Mutating a minibinder against the flagellar chaperone FliS

A lone proline at the start of a helix stood out in the binding site, a largely helical surface of aliphatic and aromatic side chains interspersed with charged ones. The target was the flagellar secretion chaperone FliS from Gemmatimonadota, and the binder was a 92-residue miniprotein. All structures and binding effects here were computed, and only experiments could confirm them.

Target sequence: MSYATQASTYREMEVLSASPGQLVVMLYDHLLVALRRTHIAMEAHNPELRSSHLDRARLVITELLATLDREAGGEVAENLSALYTFFFTELVDLGLHPDVVRLGRVTAMVTDLRDAFAQASGVGLQSVAS

Starting binder: MDNFKELLKKYFGINPSSESELIDFILEFFKAHTSSDDFLDKLEEYFKEEFSDLSEEEIREIFKKAKEKRSKKADEKTKSYREFLLNFFEND

Predicted complex (target, then binder):
């Protein structure tokens, strides 16, 4: 078994065994990776990579929006819906008009969301199950 | 919970006046994306250690109410997230 196959198998097992809270943190982390890669593509003046990484970022945002439970999540869920919609529209415009400052703002906001969710769910405490 | 207080104030304009109110908003945040009885049980034990102004009984009652309002779709959302992540890696 190659290292690539072994790493892929471990990644699948990690996702399959993840708690609901861990899955959400993983979604935020993958969004942050896509945003950081977008930033690198902007600095490299590479519009094809910029577009590709923004597409990946919007896919994660779409998943978060599509699965959002507005009835169970009340006022916070409505605020999250507005925030995710803002992220989506910013990333669409950043595909047309690259702006590292606006990208940085979105990245900081997603970081704040990720850190808040991780802290409250106990994921940042090294999941006691491991 | 400093991160969550800052998030509520900074992005949502919500400034909880008590630990009980803060916990209610944290639970809304989790119920928006994930909430199962097992997850809520783990979160309840974590909150008993994190909040000093509330008794364990007060925290238990908050979580009892949250379980009564639990979304029937919580398990479906967890499954959707899991499937998304598996596909996301394979297309990366």
């Amino acid at each position: 078994m190659s290292y690539a196959t072994q790493a892929s198998t471990y990644r699948e097992m990690e996702v399959l065994s993840a708690s609901p809270g861990q899955l959400v943190v993983m979604l935020y982390d993958h969004l942050l990776v896509a945003l950081r890669r977008t930033h690198i593509a902007m600095e490299a003046h590479n519009p094809e990579l910029r577009s590709s990484h923004l597409d990946r970022a919007r896919l994660v945002i779409t998943e978060l929006l599509a699965t959002l439970d507005r009835e169970a999540g009340g006022e916070v869920a409505e605020n999250l819906s507005a925030l995710y919609t803002f992220f989506f529209t910013e990333l669409v415009d950043l595909g047309l008009h690259p702006d590292v400052v606006r990208l940085g703002r979105v990245t900081a906001m997603v970081t704040d969301l990720r850190d808040a969710f991780a802290q409250a769910s106990g994921v940042g405490l090294q999941s006691v199950a491991s | 919970m400093d991160n969550f207080k800052e998030l509520l104030k900074k992005y949502f304009g919500i400034n909880p006046s008590s630990e009980s109110e803060l916990i209610d908003f944290i639970l809304e945040f989790f119920k928006a994306h994930t909430s199962s009885d097992d997850f809520l049980d783990k979160l309840e034990e974590y909150f008993k250690e994190e909040f000093s102004d509330l008794s364990e009984e007060e925290i238990r009652e908050i979580f009892k109410k949250a379980k009564e309002k639990r979304s029937k779709k919580a398990d479906e959302k967890t499954k959707s997230y899991r499937e998304f992540l598996l596909n996301f890696f394979e297309n990366d």

Each variant was made from, and compared with, the best design so far, called the reference. Mutated positions always belonged to the binder.

1. Once Phe25Leu, Leu43Ala and Phe84Tyr were introduced, predicted binding weakened. Phe25 in helix 2 had rested on target Val76, Leu43 in helix 3 had grazed Ala120 and Ser121, and Phe84 in helix 5 had lain against Leu27, Leu59, Val60 and Glu63. The variant could not be placed reliably, so its contacts were unknown. Lost nonpolar bulk or a hydroxyl among leucines could have been responsible.

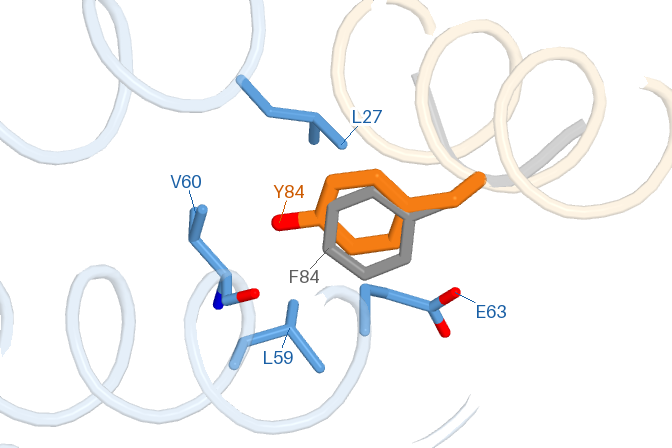
Phe84Tyr beside target Leu27, Leu59, Val60 and Glu63, with the old side chain gray, the new one orange and target residues blue. These views use one predicted model apiece and draw its polar contacts as dashes; only those that persist from model to model count as bonds in the text.

2. Glu28Asn, Tyr46Met and Thr78Ile together gave what was probably a worse binder, by prediction. Glu28 in helix 2 had hydrogen-bonded to the target backbone at Glu75 and Val76, Tyr46 in helix 3 to the backbone at Gln119, and Thr78 in helix 5 had touched Pro20. No dependable complex emerged, leaving the cause unresolved.

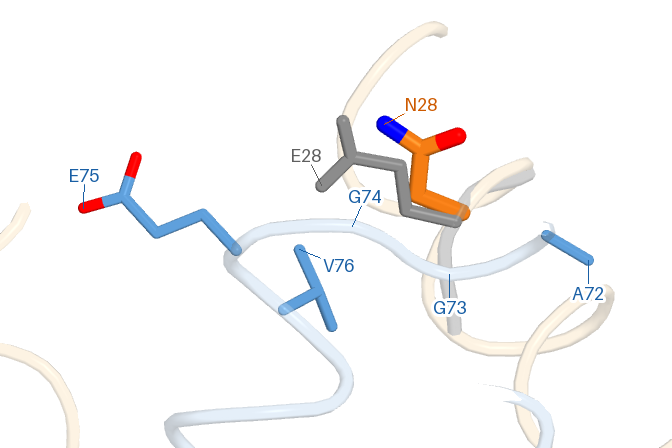
Glu28Asn with target Ala72, Gly73, Gly74, Glu75 and Val76.

3. In the His33Met, Thr78Val, Leu86Val variant, the modelled hold on the target was about unchanged. Methionine at 33, in helix 2, gave up histidine's hydrogen bond to target Tyr84 and traded Leu64 and Leu68 for Val24 and Leu80, so nonpolar contact may have compensated. In helix 5, the valines preserved the old contacts, 78 with target Pro20 and 86 with Glu12 and Val15. The reference stood.

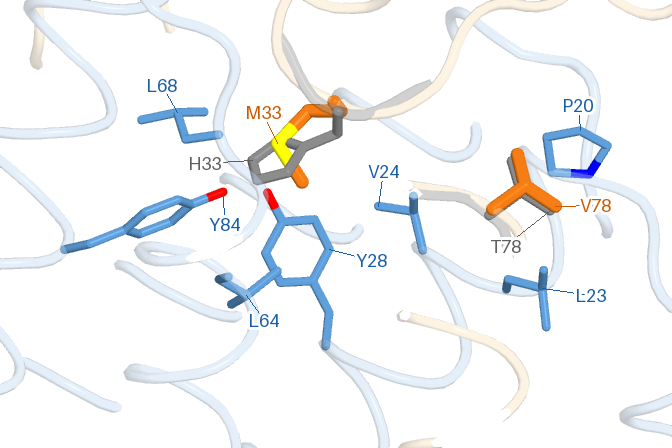
His33Met and Thr78Val with target residues including Pro20, Val24, Leu64, Leu68 and Tyr84.

4. The Ile14Phe, Glu28Asp, Phe89Tyr variant was expected to bind about as tightly as the reference. Loop residue 14 lost touch with target Glu75, and the shorter Asp28 missed the backbone hydrogen bonds to Glu75 and Val76. In helix 5, Tyr89 added contact with target Met26 and a hydrogen bond to His30. Gains and losses may have cancelled, and nothing was carried forward.

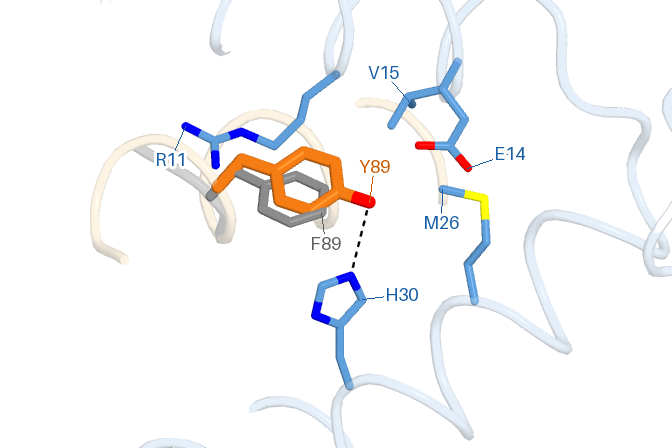
Phe89Tyr with target Arg11, Glu14, Val15, Met26 and His30.

5. The Glu28His, Phe29Trp, Tyr81Trp variant was dropped, with poorer predicted binding. Phe29 in helix 2 had fitted against target Val76, Leu80 and Phe117. Tyr81 in helix 5 had covered Leu23, Val24 and Leu27 and hydrogen-bonded to Thr67. The variant's position on the target was uncertain. Tryptophans may have crowded these patches, although the replacement of Glu28 could also have contributed.

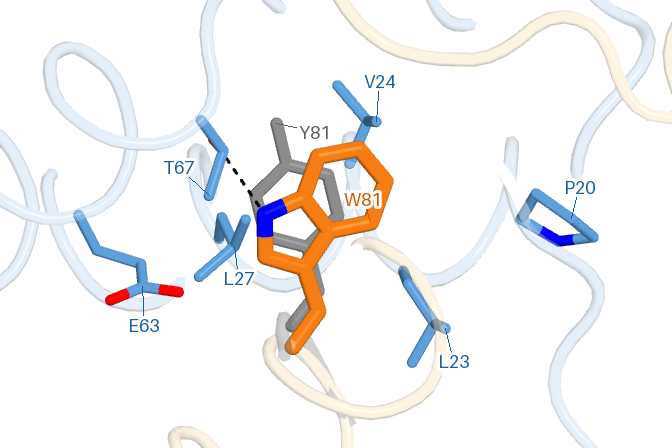
Tyr81Trp with target Pro20, Leu23, Val24, Leu27, Glu63 and Thr67.

6. When Asp2Asn was applied, computed binding stayed roughly flat. Asp2, at the start of helix 1, had only brushed target Gln119, and asparagine found no lasting partner. Neighboring binder Asn3 lost its backbone hydrogen bond to Gln119. The charge at this fringe position seemed unimportant, and the mutation was not kept.

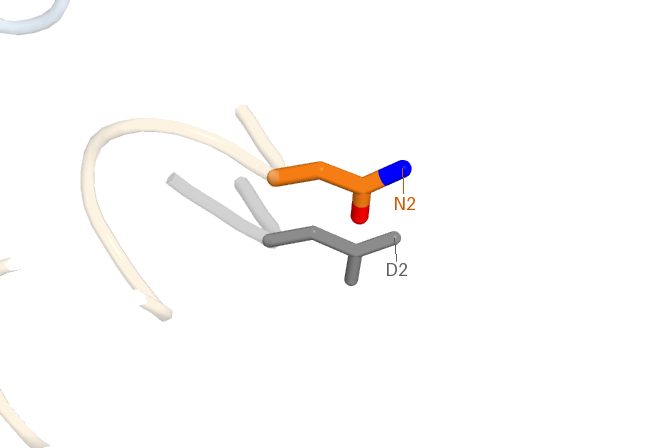
Asp2Asn, with no target residue near enough to be drawn.

7. Once Ser71Met was introduced, the design became a weaker binder in the model. Ser71, in a binder loop, had hydrogen-bonded to target Asp69, which a methionine side chain could not do. No trustworthy binding arrangement was found, but this single mutation suggested that a small polar residue suited the position.

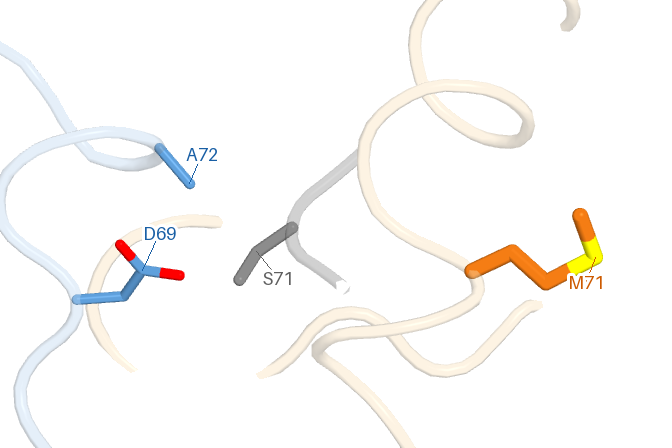
Ser71Met laid onto the earlier design's pose, with target Asp69 and Ala72.

8. Glu28Gln, Thr34Asn and Lys73Tyr together gave what was probably a better binder, by prediction, and it became the reference. Gln28 retained the hydrogen bonds to the target backbone at Glu75 and Val76 while shedding a negative charge, which may have eased repulsion from Glu75. Loop residue 34 went from resting on target Pro20 to skimming Pro20, Thr67 and Asp69. Position 73 in helix 5 had no persistent partner before or after. No mutation could be credited individually.

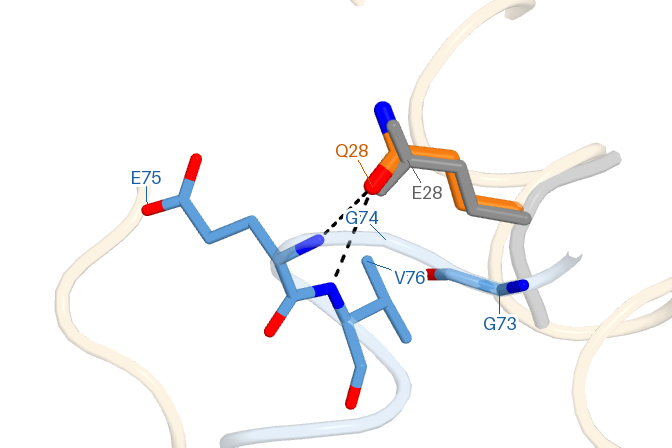
Glu28Gln with target Gly73, Gly74, Glu75 and Val76.

9. In the Asn3Asp, Leu7Phe, His33Gln variant, the predicted hold on the target was much the same. In helix 1, Asp3 engaged target Gln119 more closely, and Phe7 spread from Leu113 onto Leu83, Asp112 and Ala116. Gln33 kept the hydrogen bond to target Tyr84 and added one to the Leu64 backbone, but left Leu68 and Phe117. The added contacts brought no net benefit, and the reference stayed.

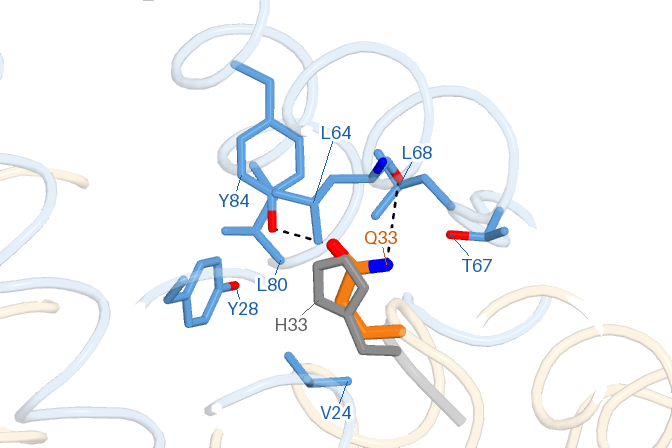
His33Gln with target residues including Val24, Leu64, Leu68 and Tyr84.

10. The Tyr46Phe variant was expected to bind about as well as the reference, and was not adopted. Tyr46 now leaned on target Val123 rather than bonding to Gln119, and phenylalanine made no steady contact. The hydroxyl and this peripheral contact appeared dispensable.

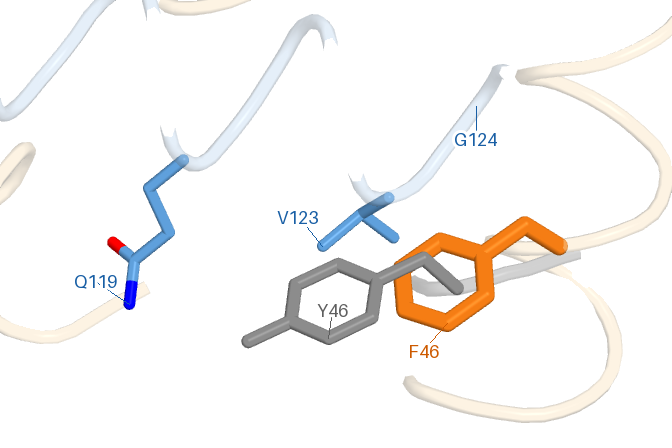
Tyr46Phe with target Gln119, Val123 and Gly124.

11. The Phe39Glu variant was a keeper, with far better predicted binding. Phe39 in helix 3 had touched only target Ser121. Glutamate instead lay against Pro20 and hydrogen-bonded to Ser19 and the backbone of Gly21. These residues formed the beginning of a target helix, where free backbone NH groups and partial positive charge typically welcome a carboxylate. Such capping plausibly explained the large gain, and this became the reference.

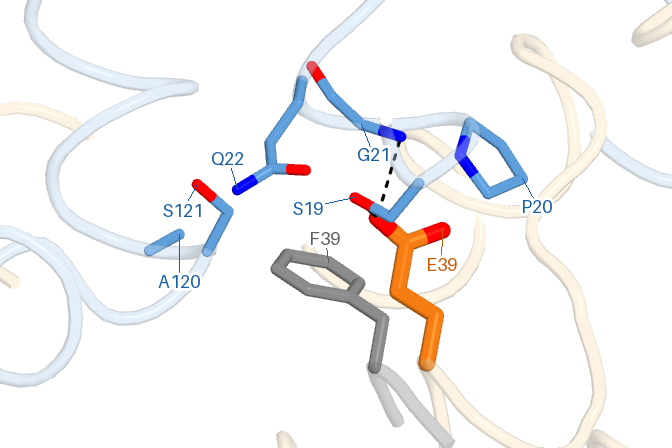
Phe39Glu with target residues including Ser19, Pro20, Gly21 and Ser121.

12. When Leu7Phe, Lys42Asp and Phe88Lys were applied, computed binding went up, giving a new reference. Phe7 added target Asp112 to its contacts with Leu113 and Ala116. Position 42 in helix 3 remained without a partner. In helix 5, Lys88 abandoned target His30, Arg56 and Val60, while binder Phe89 left Arg11 and Val15 and took over that patch. The contacts did not clearly explain the gain, especially as Leu7Phe had also appeared in neutral variant 9.

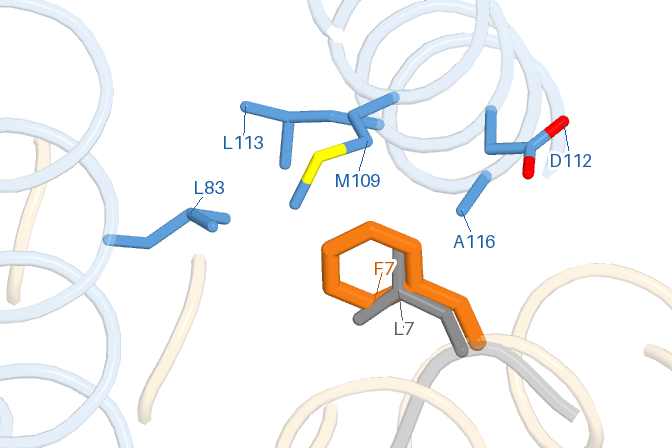
Leu7Phe with target Leu83, Met109, Asp112, Leu113 and Ala116.

13. Once Ala32Gly, Ser36Ile and Leu85Phe were introduced, predicted binding became far weaker. Gly32 in helix 2 kept its backbone hydrogen bond to target Asp69 but lost contact with Ala77. Loop residue 36 still touched Pro20, and Phe85 in helix 5 met the same Val15, Leu23, Met26, Leu27 and His30 as leucine had. Binder Asn34 lost a hydrogen bond it had acquired to the Thr67 backbone. Crowding or a loosened helix was possible, but these modest changes hardly explained so large a fall.

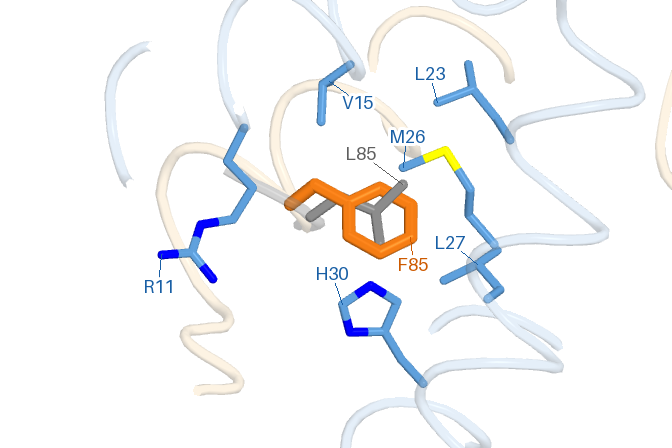
Leu85Phe with target Arg11, Val15, Leu23, Met26, Leu27 and His30.

14. Asn34Thr, Glu39Phe and Glu56Gln together gave what was probably a far worse binder, by prediction. Thr34 exchanged the hydrogen bond to target Thr67 for contact with Pro20. Phe39 lay against Pro20 and Gly21 but could not reproduce glutamate's hydrogen bonds. Position 56 in helix 4 had no steady partner in either form. Given variant 11, losing Glu39 was the likeliest main cause.

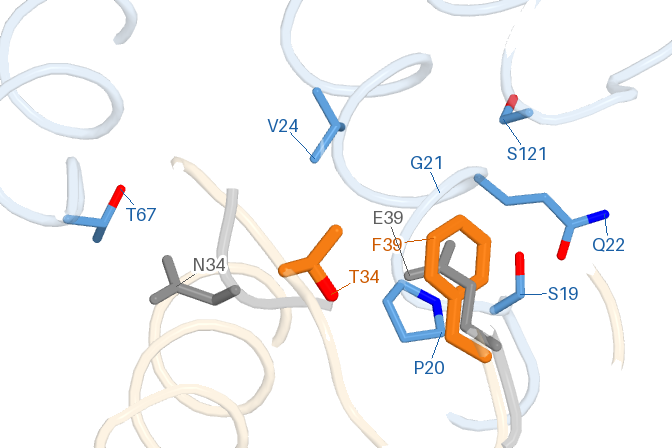
Glu39Phe and Asn34Thr with target residues including Ser19, Pro20, Gly21 and Thr67.

15. In the Phe4Asn, Gln28His, Thr78Phe variant, the modelled hold on the target was far weaker. Phe4 in helix 1 had covered target Ala116 and Ala120 and made a backbone hydrogen bond to Gln119, whereas asparagine scarcely reached them. His28 lost the hydrogen bonds to target Glu75 and Val76, although Asp28 had lost them in a neutral variant. Phe78 extended from Pro20 to Ser19 and Leu23, possibly crowding the helix start. The blame could not be apportioned.

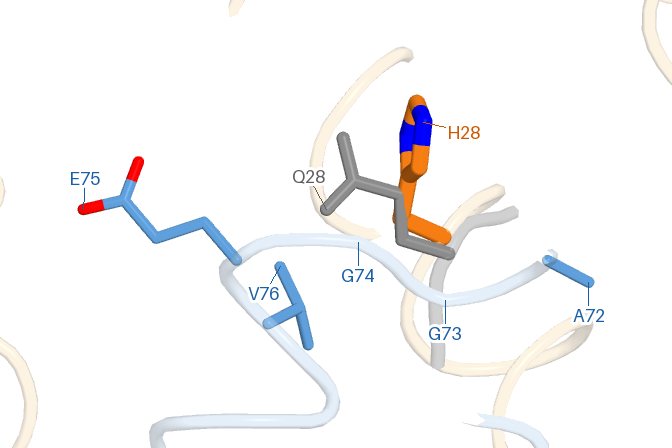
Gln28His with target Ala72, Gly73, Gly74, Glu75 and Val76.

16. The Leu86Glu variant was expected to bind more weakly than the reference. Leu86 had contacted target Glu12, Val15 and Leu16, while glutamate retained only Val15. It probably lost nonpolar packing and was repelled by Glu12, a reading consistent with valine being tolerated in variant 3.

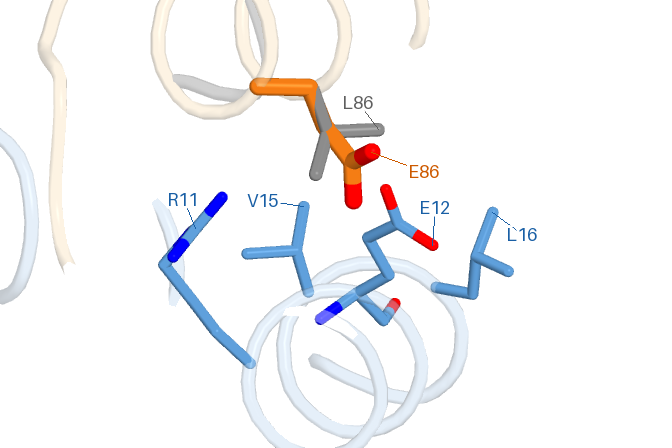
Leu86Glu with target Arg11, Glu12, Val15 and Leu16.

17. The Asp92Asn variant brought no real gain or loss in predicted binding, and was set aside. The binder's last residue gave up its salt bridge with target Arg37 and only grazed Arg56, while binder Glu90 came near the like-charged Glu12. A salt bridge on a probably mobile tail appeared to be worth little.

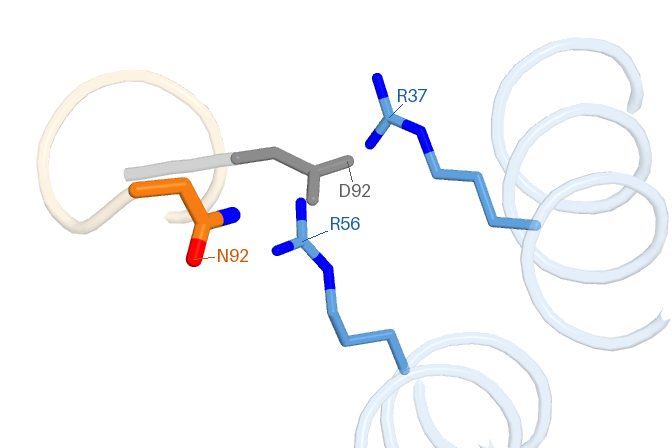
Asp92Asn with target Arg37 and Arg56.

18. When Phe4Gln, Tyr11Thr and Phe30Asn were applied, computed binding went down. Gln4 hydrogen-bonded to target Gln119 and the Ala116 backbone. Thr11 in helix 1 touched only Leu83, losing tyrosine's contact with Met109 and hydrogen bond to Asp112. Asn30 in helix 2 left target Phe117 and bonded to the Ala120 backbone. The new polar contacts apparently did not repay the loss of aromatic surface.

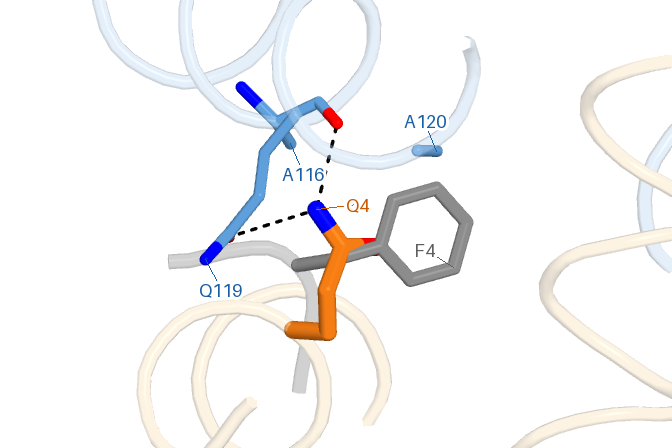
Phe4Gln with target Ala116, Gln119 and Ala120.

The best design was variant 12, which carried Leu7Phe, Glu28Gln, Thr34Asn, Phe39Glu, Lys42Asp, Lys73Tyr and Phe88Lys. It was predicted to bind far better than the start, with a confidently modelled interface.

Final binder: MDNFKEFLKKYFGINPSSESELIDFILQFFKAHNSSDDELDDLEEYFKEEFSDLSEEEIREIFKKAKEKRSKYADEKTKSYREFLLNKFEND

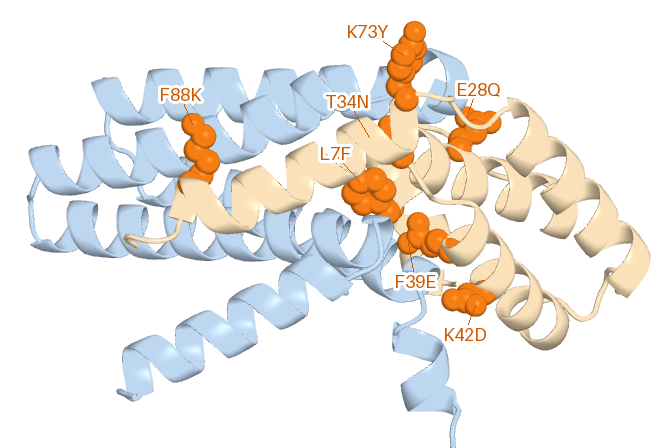
The final complex, with the target pale blue, the binder pale orange and side chains that differ from the start as orange spheres.

The predictions most clearly favored glutamate at binder position 39, hydrogen-bonding to the target's helix start at Ser19 and Gly21. Single mutations also supported a small polar residue at 71, facing Asp69, and a nonpolar one at 86, facing Val15 and Leu16.

Evidence elsewhere came from grouped mutations. It favored keeping binder aromatics at 4, 11, 29 and 30 against the target surface around Leu80 and Met109 to Ala120, and Tyr81, Phe84 and Leu85 against the patch around Leu23 and Leu27. Glutamine at 28 and asparagine at 34 supplied hydrogen bonds to the target backbone in the best design. Positions 2, 33, 46 and 92 appeared more forgiving.

The predictions disfavored phenylalanine at 39, methionine at 71 and an acid at 86 and, less certainly, histidine at 28, larger side chains on the tightly packed faces, and small polar replacements for the aromatics.